Student: What surface does this minibinder cover on its target, the chaperone modulator CbpM from Alcaligenaceae?

The target sequence is: MKSMTVYSAVSVDDHAPVSVHELARLCDQQLEWVITLVHEGVLNLDLQGEPDKWVFESHYVGRARQVSRLQRDFDVNLEAAALMTDLMEEIRALRAQLGR

The starting binder is: SELEEKIEELKEELKEQLNELEEKLNDILEDYKEEPRLLKAGEMDEEDAEEFQERREEKAKKLKEALEEVIEKVEKLRELEEELEEQ

This is the structural model for those sequences.
Amino acid sequence: MKSMTVYSAVSVDDHAPVSVHELARLCDQQLEWVITLVHEGVLNLDLQGEPDKWVFESHYVGRARQVSRLQRDFDVNLEAAALMTDLMEEIRALRAQLGR
Amino acid sequence: SELEEKIEELKEELKEQLNELEEKLNDILEDYKEEPRLLKAGEMDEEDAEEFQERREEKAKKLKEALEEVIEKVEKLRELEEELEEQ
């Protein structure tokens, strides 16, 4: 069984920050979906101004992509996807502290 | 040393617990996937769906509690590693 390929694949990208448009593209989602993520606090970001001026660092890109995959792959609502992503990120952090 | 053995035993225990947590997380995700399918197929009514949702939420709560226990053990491990470094 492939353990956690979907659930442990929170992005390891350490790349240049991306715009809201690029984030939507990377998540295979509409622009409005990204705006919803920010407004619902799923990314834990307090972003100011117009959405077309927002910039997302790589950690938040990985988090958004994981949320999107969970919604598509498991047909879960945003709240459930966000919760599962939080748990996956914490497990990953704990594994990193153990040195794998 | 005795301390080194204690550290290694704790690390192995934690790795196993994390594997179990990941398995439980996958189980919860499969529950989320099944409910919409069963409702659409007419195999589950809305009262059953409420029980299903409560079961999923309880599993998630238990997973969070187990995760907190693992976090405490990781903090203990770090304390032991710090003690070893001081020797």

Tutor: It covers a mostly helical, largely hydrophobic stretch from about Phe74 to Leu98 of the target. The binder's first helix lays Leu14, Leu18, Leu25, Ile28, Leu29 and Tyr32 along it, while its Asn19 and Glu22 meet target Arg95 through a hydrogen bond and a salt bridge, respectively. The second helix brings Leu67, Ile71, Val74 and Arg78 to the area around target Glu90, Leu94 and Gln97. All the structures and binding effects here come from modelling complexes and scoring their interfaces, not from measurement.

Student: What does the binder mutation Glu57Phe do?

Tutor: This mutant is predicted to bind better and becomes the baseline, the design on which further mutations are made. Glu57, in the second helix, has no stable partner, whereas phenylalanine rests against target Glu79, Ala80 and Leu83. The ring probably buries exposed hydrophobic surface, and removing a negative charge near Glu79 may help too. Nearby, binder Ala60 and Lys64 gain contact with target Leu83 and Leu87, respectively.

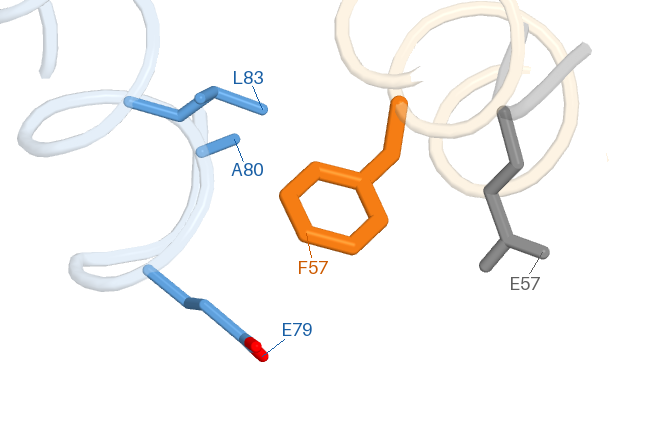
Glu57Phe beside target Glu79, Ala80 and Leu83, with the old side chain gray, the new one orange and target residues blue. Each close-up shows one of several predicted models, with close polar atoms joined by dashes; the text goes by what most predictions agree on, which may be fewer bonds.

Student: What about Leu67Tyr with Val70Leu?

Tutor: The pair is inferior by the score, so the baseline stays. Leu67 nestles among target Leu87, Glu90, Ile91 and Leu94. Tyrosine adds a hydrogen bond to the Glu90 backbone but gives up Leu87 and Ile91, and binder Ile71 loses its hold on target Glu90 and Leu94. Position 70 makes little contact either way. The ring may fit this site poorly, though the two mutations cannot be separated.

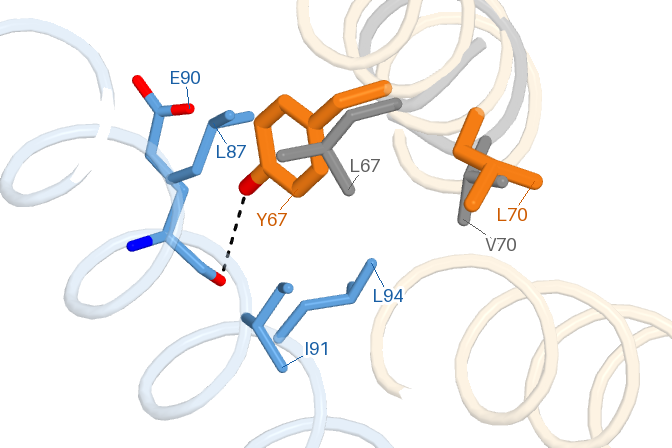
Leu67Tyr and Val70Leu with target Leu87, Glu90, Ile91 and Leu94.

Student: How does Lys15Gln fare, in the first helix?

Tutor: It is predicted to be tolerated, with no gain, and is not kept. Lysine lies against target Leu98, while glutamine touches target Arg100. Binder Arg78 also loses its hydrogen bond to the backbone of target Gln97, which suggests that contacts at this end are negotiable.

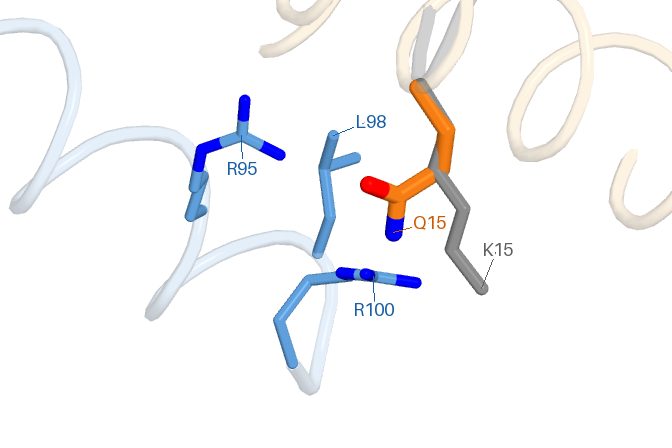
Lys15Gln near target Arg95, Leu98 and Arg100, with the old binder overlaid on the new pose.

Student: And Leu25Ile?

Tutor: By the score it is about level, leaving the baseline as it is. From the first helix, both isomers touch target Met84, Leu87 and Met88. That hydrophobic patch seems to accept either branching pattern, perhaps because methionines are flexible.

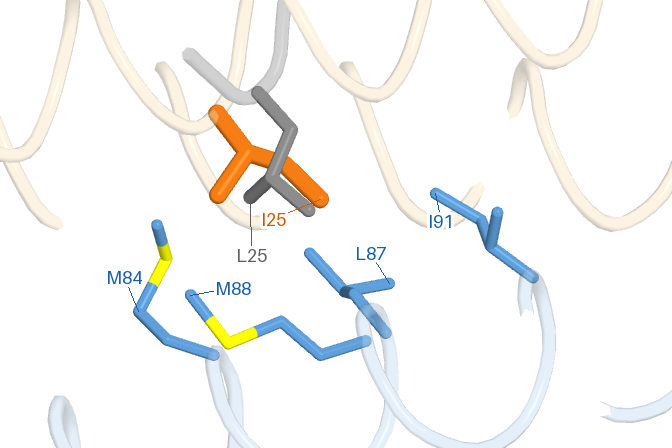
Leu25Ile with target Met84, Leu87, Met88 and Ile91.

Student: What happens with Glu22Gln and Lys64Arg together?

Tutor: Predicted binding is worse, and both are dropped. Gln22 still touches target Arg95 but lacks the charge for a salt bridge. Arg64 keeps lysine's contact with target Leu87, reaches Leu83 and forms a salt bridge with Asp86, while binder Leu67 and Val74 lose some packing. The missing negative charge at 22 is a plausible cause, although this mutant does not isolate it.

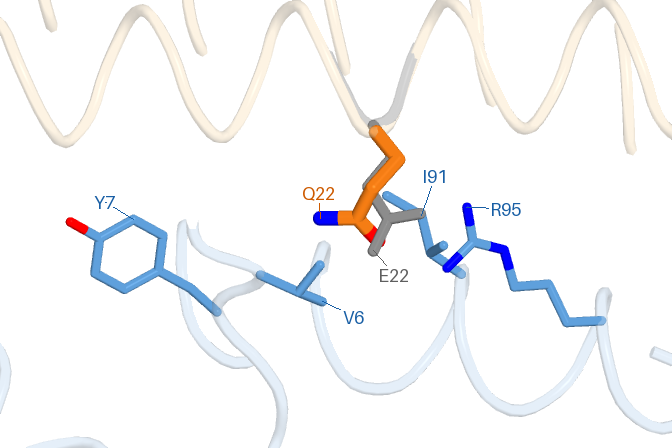
Glu22Gln near target Val6, Tyr7, Ile91 and Arg95, with the old binder overlaid on the new pose.

Student: What about Pro36Val with Leu63Val?

Tutor: This mutant is superior by the score, and both mutations enter the baseline. Pro36, in the first helix, only grazes target Phe74, whereas valine sits against target Asp75. Position 63, in the second helix, touches target Leu87 before and after. Binder Gln53 gains a hydrogen bond to target Asn77, and binder Leu18 reaches target Ile91, though binder Leu25 leaves target Met88. Removing proline's backbone constraint may let the helix settle, but neither mutation can be credited alone.

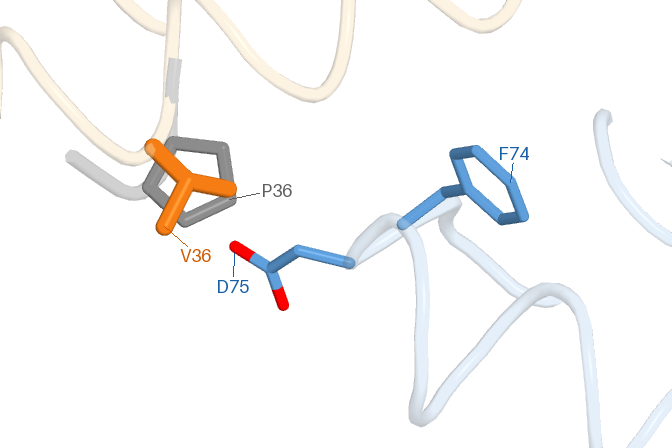
Pro36Val beside target Phe74 and Asp75, with the old binder overlaid on the new pose.

Student: What does Leu77Ser do?

Tutor: Predicted binding is about the same, so leucine stays. Either side chain, late in the second helix, merely brushes target Leu98, which may be why a small polar residue is acceptable. Binder Lys11 and Val74 pick up contacts at that end without evident benefit.

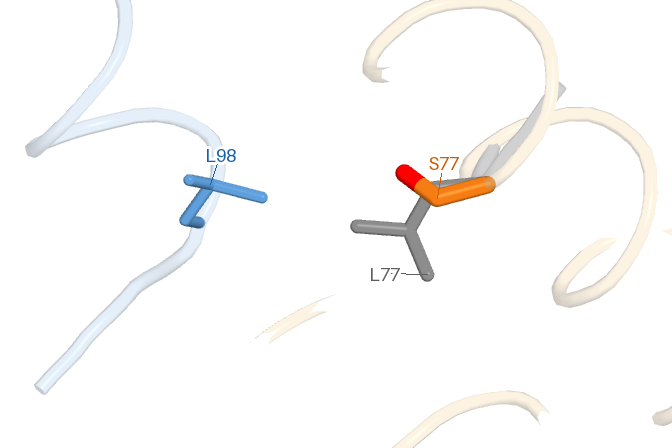
Leu77Ser near target Leu98.

Student: How about Lys15Ile plus Leu25Val?

Tutor: The combination is neutral by the score and is not carried forward. Ile15 touches target Leu98 as lysine does. Val25 keeps target Leu87 and trades Met84 for Met88. Other contacts shift in both directions, including loss of the bond between binder Gln53 and target Asn77, so the changes may roughly cancel.

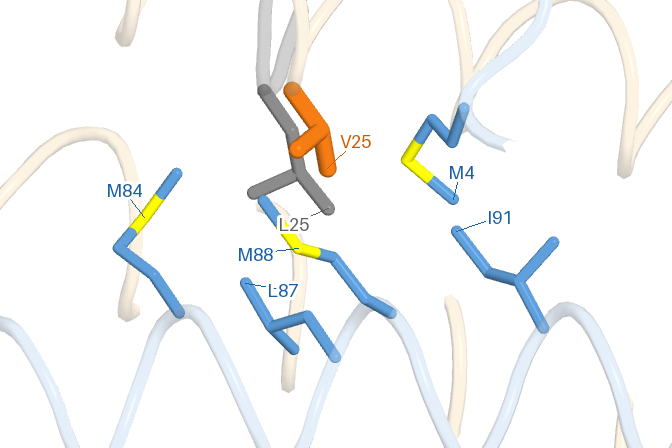
Leu25Val with target Met4, Met84, Leu87, Met88 and Ile91.

Student: And Val70Ala?

Tutor: The predictions treat it as tolerated, and the baseline is unchanged. Valine and alanine both only skim target Leu94, so trimming this second-helix side chain probably uncovers little of the interface.

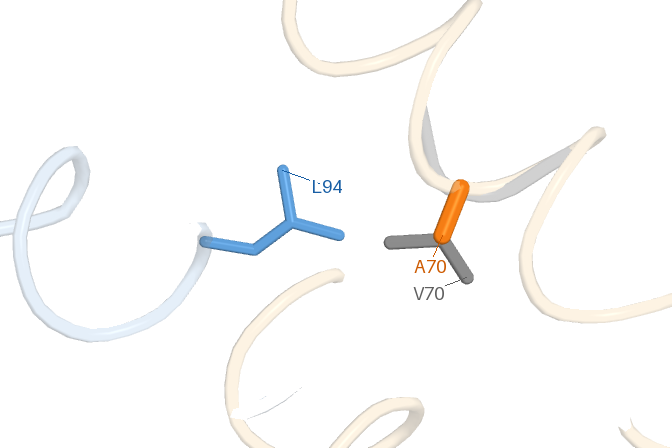
Val70Ala near target Leu94.

Student: What comes of Leu14Asp with Leu67Arg?

Tutor: That mutant is predicted to bind far worse and is discarded. In the baseline, Leu14 covers target Leu98, and Leu67 fills the space among target Leu87, Glu90, Ile91 and Leu94. The mutant cannot be placed reliably, so its contacts are unknown. Burying charges against hydrophobic surface is a likely cost, and either mutation could be responsible.

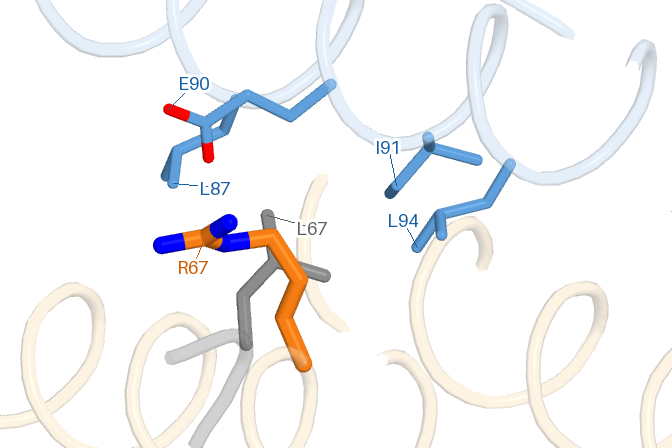
Leu67Arg with target Leu87, Glu90, Ile91 and Leu94.

Student: What about Glu22Ser and Leu77Val?

Tutor: Together they are far inferior by the score, and neither is kept. Serine replaces the salt bridge to target Arg95 with faint contact to that residue and Ile91. Val77 loses leucine's already marginal touch on target Leu98. Since position 77 tolerates serine, suspicion falls mainly on position 22, although valine's weak preference for helices could contribute.

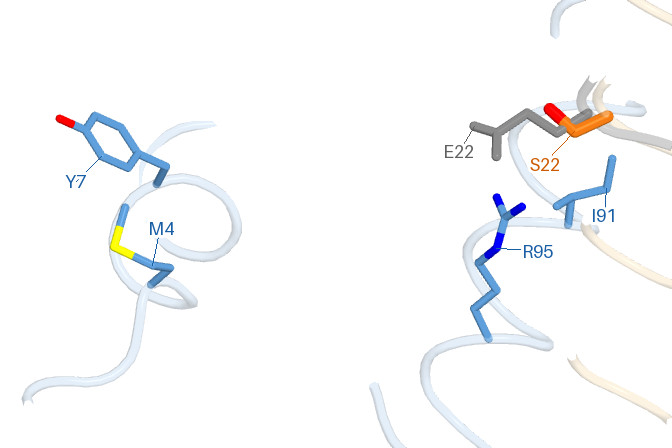
Glu22Ser with target Met4, Tyr7, Ile91 and Arg95.

Student: And Leu21Met with Glu22Asn?

Tutor: This pair is predicted to be severely damaging, so the baseline holds. Beforehand, Leu21 hardly reaches target Ile91 and Glu22 pairs with target Arg95; afterward, the modelled complex is too uncertain to read. Another neutral residue at 22 points toward charge as the issue, but the methionine may share the blame.

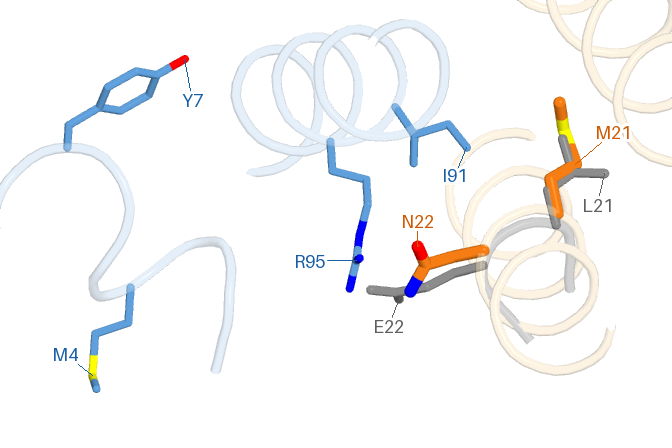
Glu22Asn and Leu21Met with target Met4, Tyr7, Ile91 and Arg95.

Student: What do the charge reversals Glu5Arg and Arg78Glu do?

Tutor: They leave predicted binding essentially unchanged and are not adopted. Position 5, early in the first helix, has no lasting contact with either charge. Position 78 hydrogen-bonds to target Gln97 in both forms, plausibly because a glutamine amide can both donate and accept.

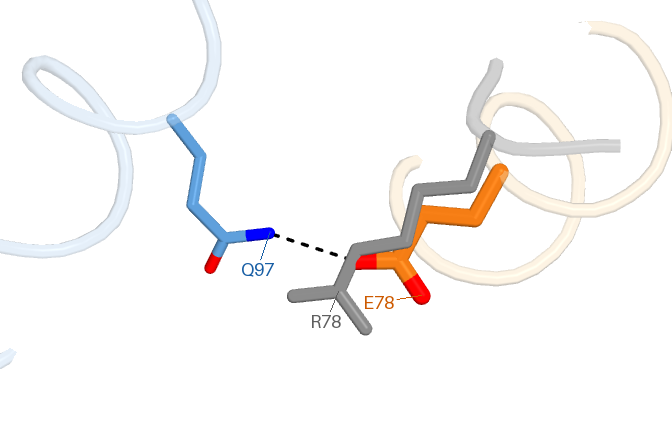
Arg78Glu beside target Gln97.

Student: What happens with Leu29Phe and Val63Gly?

Tutor: The mutant is predicted to bind much worse, and both mutations are left behind. Binder Leu29 fits against target Leu70, Phe74 and Met84, and binder Val63 leans on target Leu87. No dependable arrangement emerges for the mutant, so its contacts cannot explain the result. Phenylalanine may crowd a site that suits leucine, while glycine removes a packing side chain and tends to loosen helices. Either or both could matter.

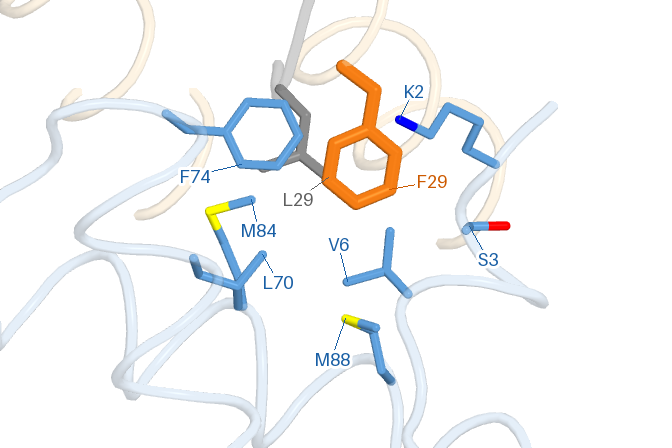
Leu29Phe among target residues including Leu70, Phe74, Met84 and Met88.

Student: How does Glu22Asp fare?

Tutor: It scores about the same, and glutamate remains in the baseline. The shorter aspartate touches target Arg95 without forming the salt bridge, so that exact pairing appears dispensable. The mutants with glutamine, serine or asparagine here all fall behind, suggesting that negative charge near Arg95 is what matters. Each of those carries a second mutation, however, so this remains an inference.

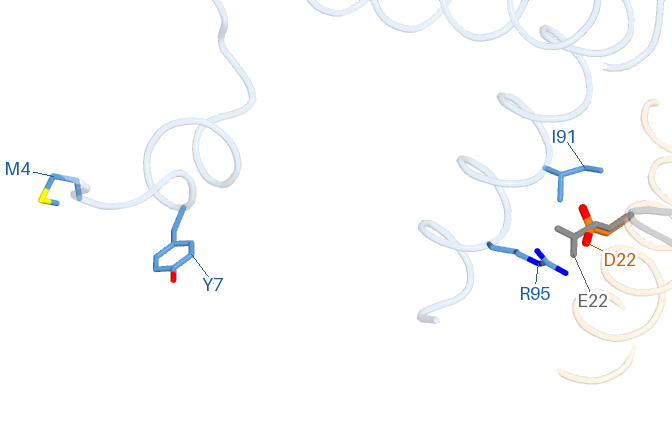
Glu22Asp with target Met4, Tyr7, Ile91 and Arg95.

Student: What about Lys33Leu with Val36Lys?

Tutor: The pair is predicted to be advantageous, and both join the baseline. Position 33, in the first helix, rests on target Phe74 before and after, but leucine offers the ring a wholly nonpolar partner. Lys36 retains valine's contact with target Asp75 and adds a hydrogen bond to the backbone of target Asp73. A positive charge plausibly suits this acidic edge, although the contributions of the two mutations cannot be told apart.

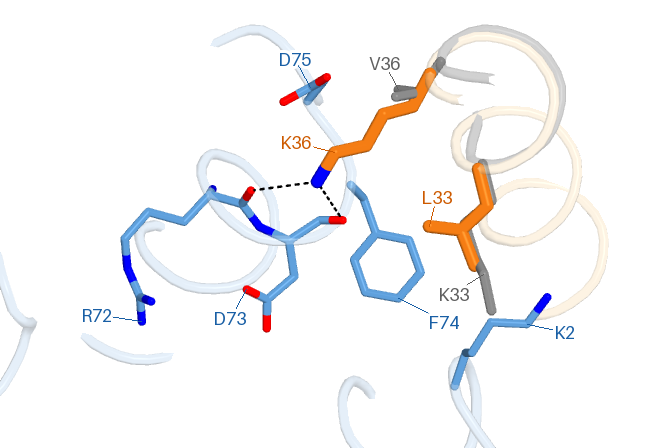
Val36Lys and Lys33Leu with target Lys2, Arg72, Asp73, Phe74 and Asp75.

Student: Which design comes out best overall?

Tutor: That latest baseline, which differs from the start by Lys33Leu, Pro36Lys, Glu57Phe and Leu63Val. It is far superior to the starting design by the score, and its interface is modelled with confidence.

Its sequence is: SELEEKIEELKEELKEQLNELEEKLNDILEDYLEEKRLLKAGEMDEEDAEEFQERRFEKAKKVKEALEEVIEKVEKLRELEEELEEQ

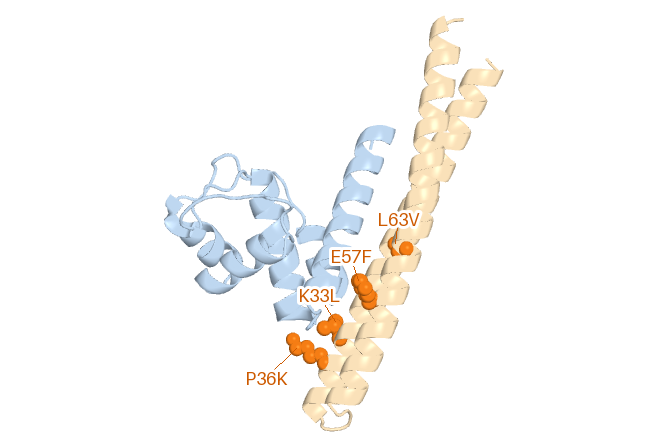
The whole final complex, with the target pale blue, the binder pale orange and side chains that differ from the start shown as orange spheres.

Student: So what does this target want from a binder?

Tutor: The predictions favor two helices presenting a continuous hydrophobic face. Binder Leu14, Leu18, Leu67, Ile71 and Val74 cover the target from Leu87 to Leu98, while binder Leu25, Ile28, Leu29, Tyr32 and Leu33 cover the region around target Phe74 and Met84. The clearest single gain is phenylalanine at 57, against target Ala80 and Leu83. Among polar residues, the predictions favor an acid at 22 near target Arg95 and, together with Leu33, a lysine at 36 beside target Asp73 and Asp75. Binder Asn19 and Gln53 supply further hydrogen bonds.

Position 25 accepts several branched aliphatic side chains, and positions 5, 15, 70, 77 and 78 show some latitude. The changes to avoid are a neutral residue at 22, charges at 14 or 67, aromatic rings at 29 or 67, and glycine at 63, bearing in mind that each of these predicted warnings comes from a double mutant.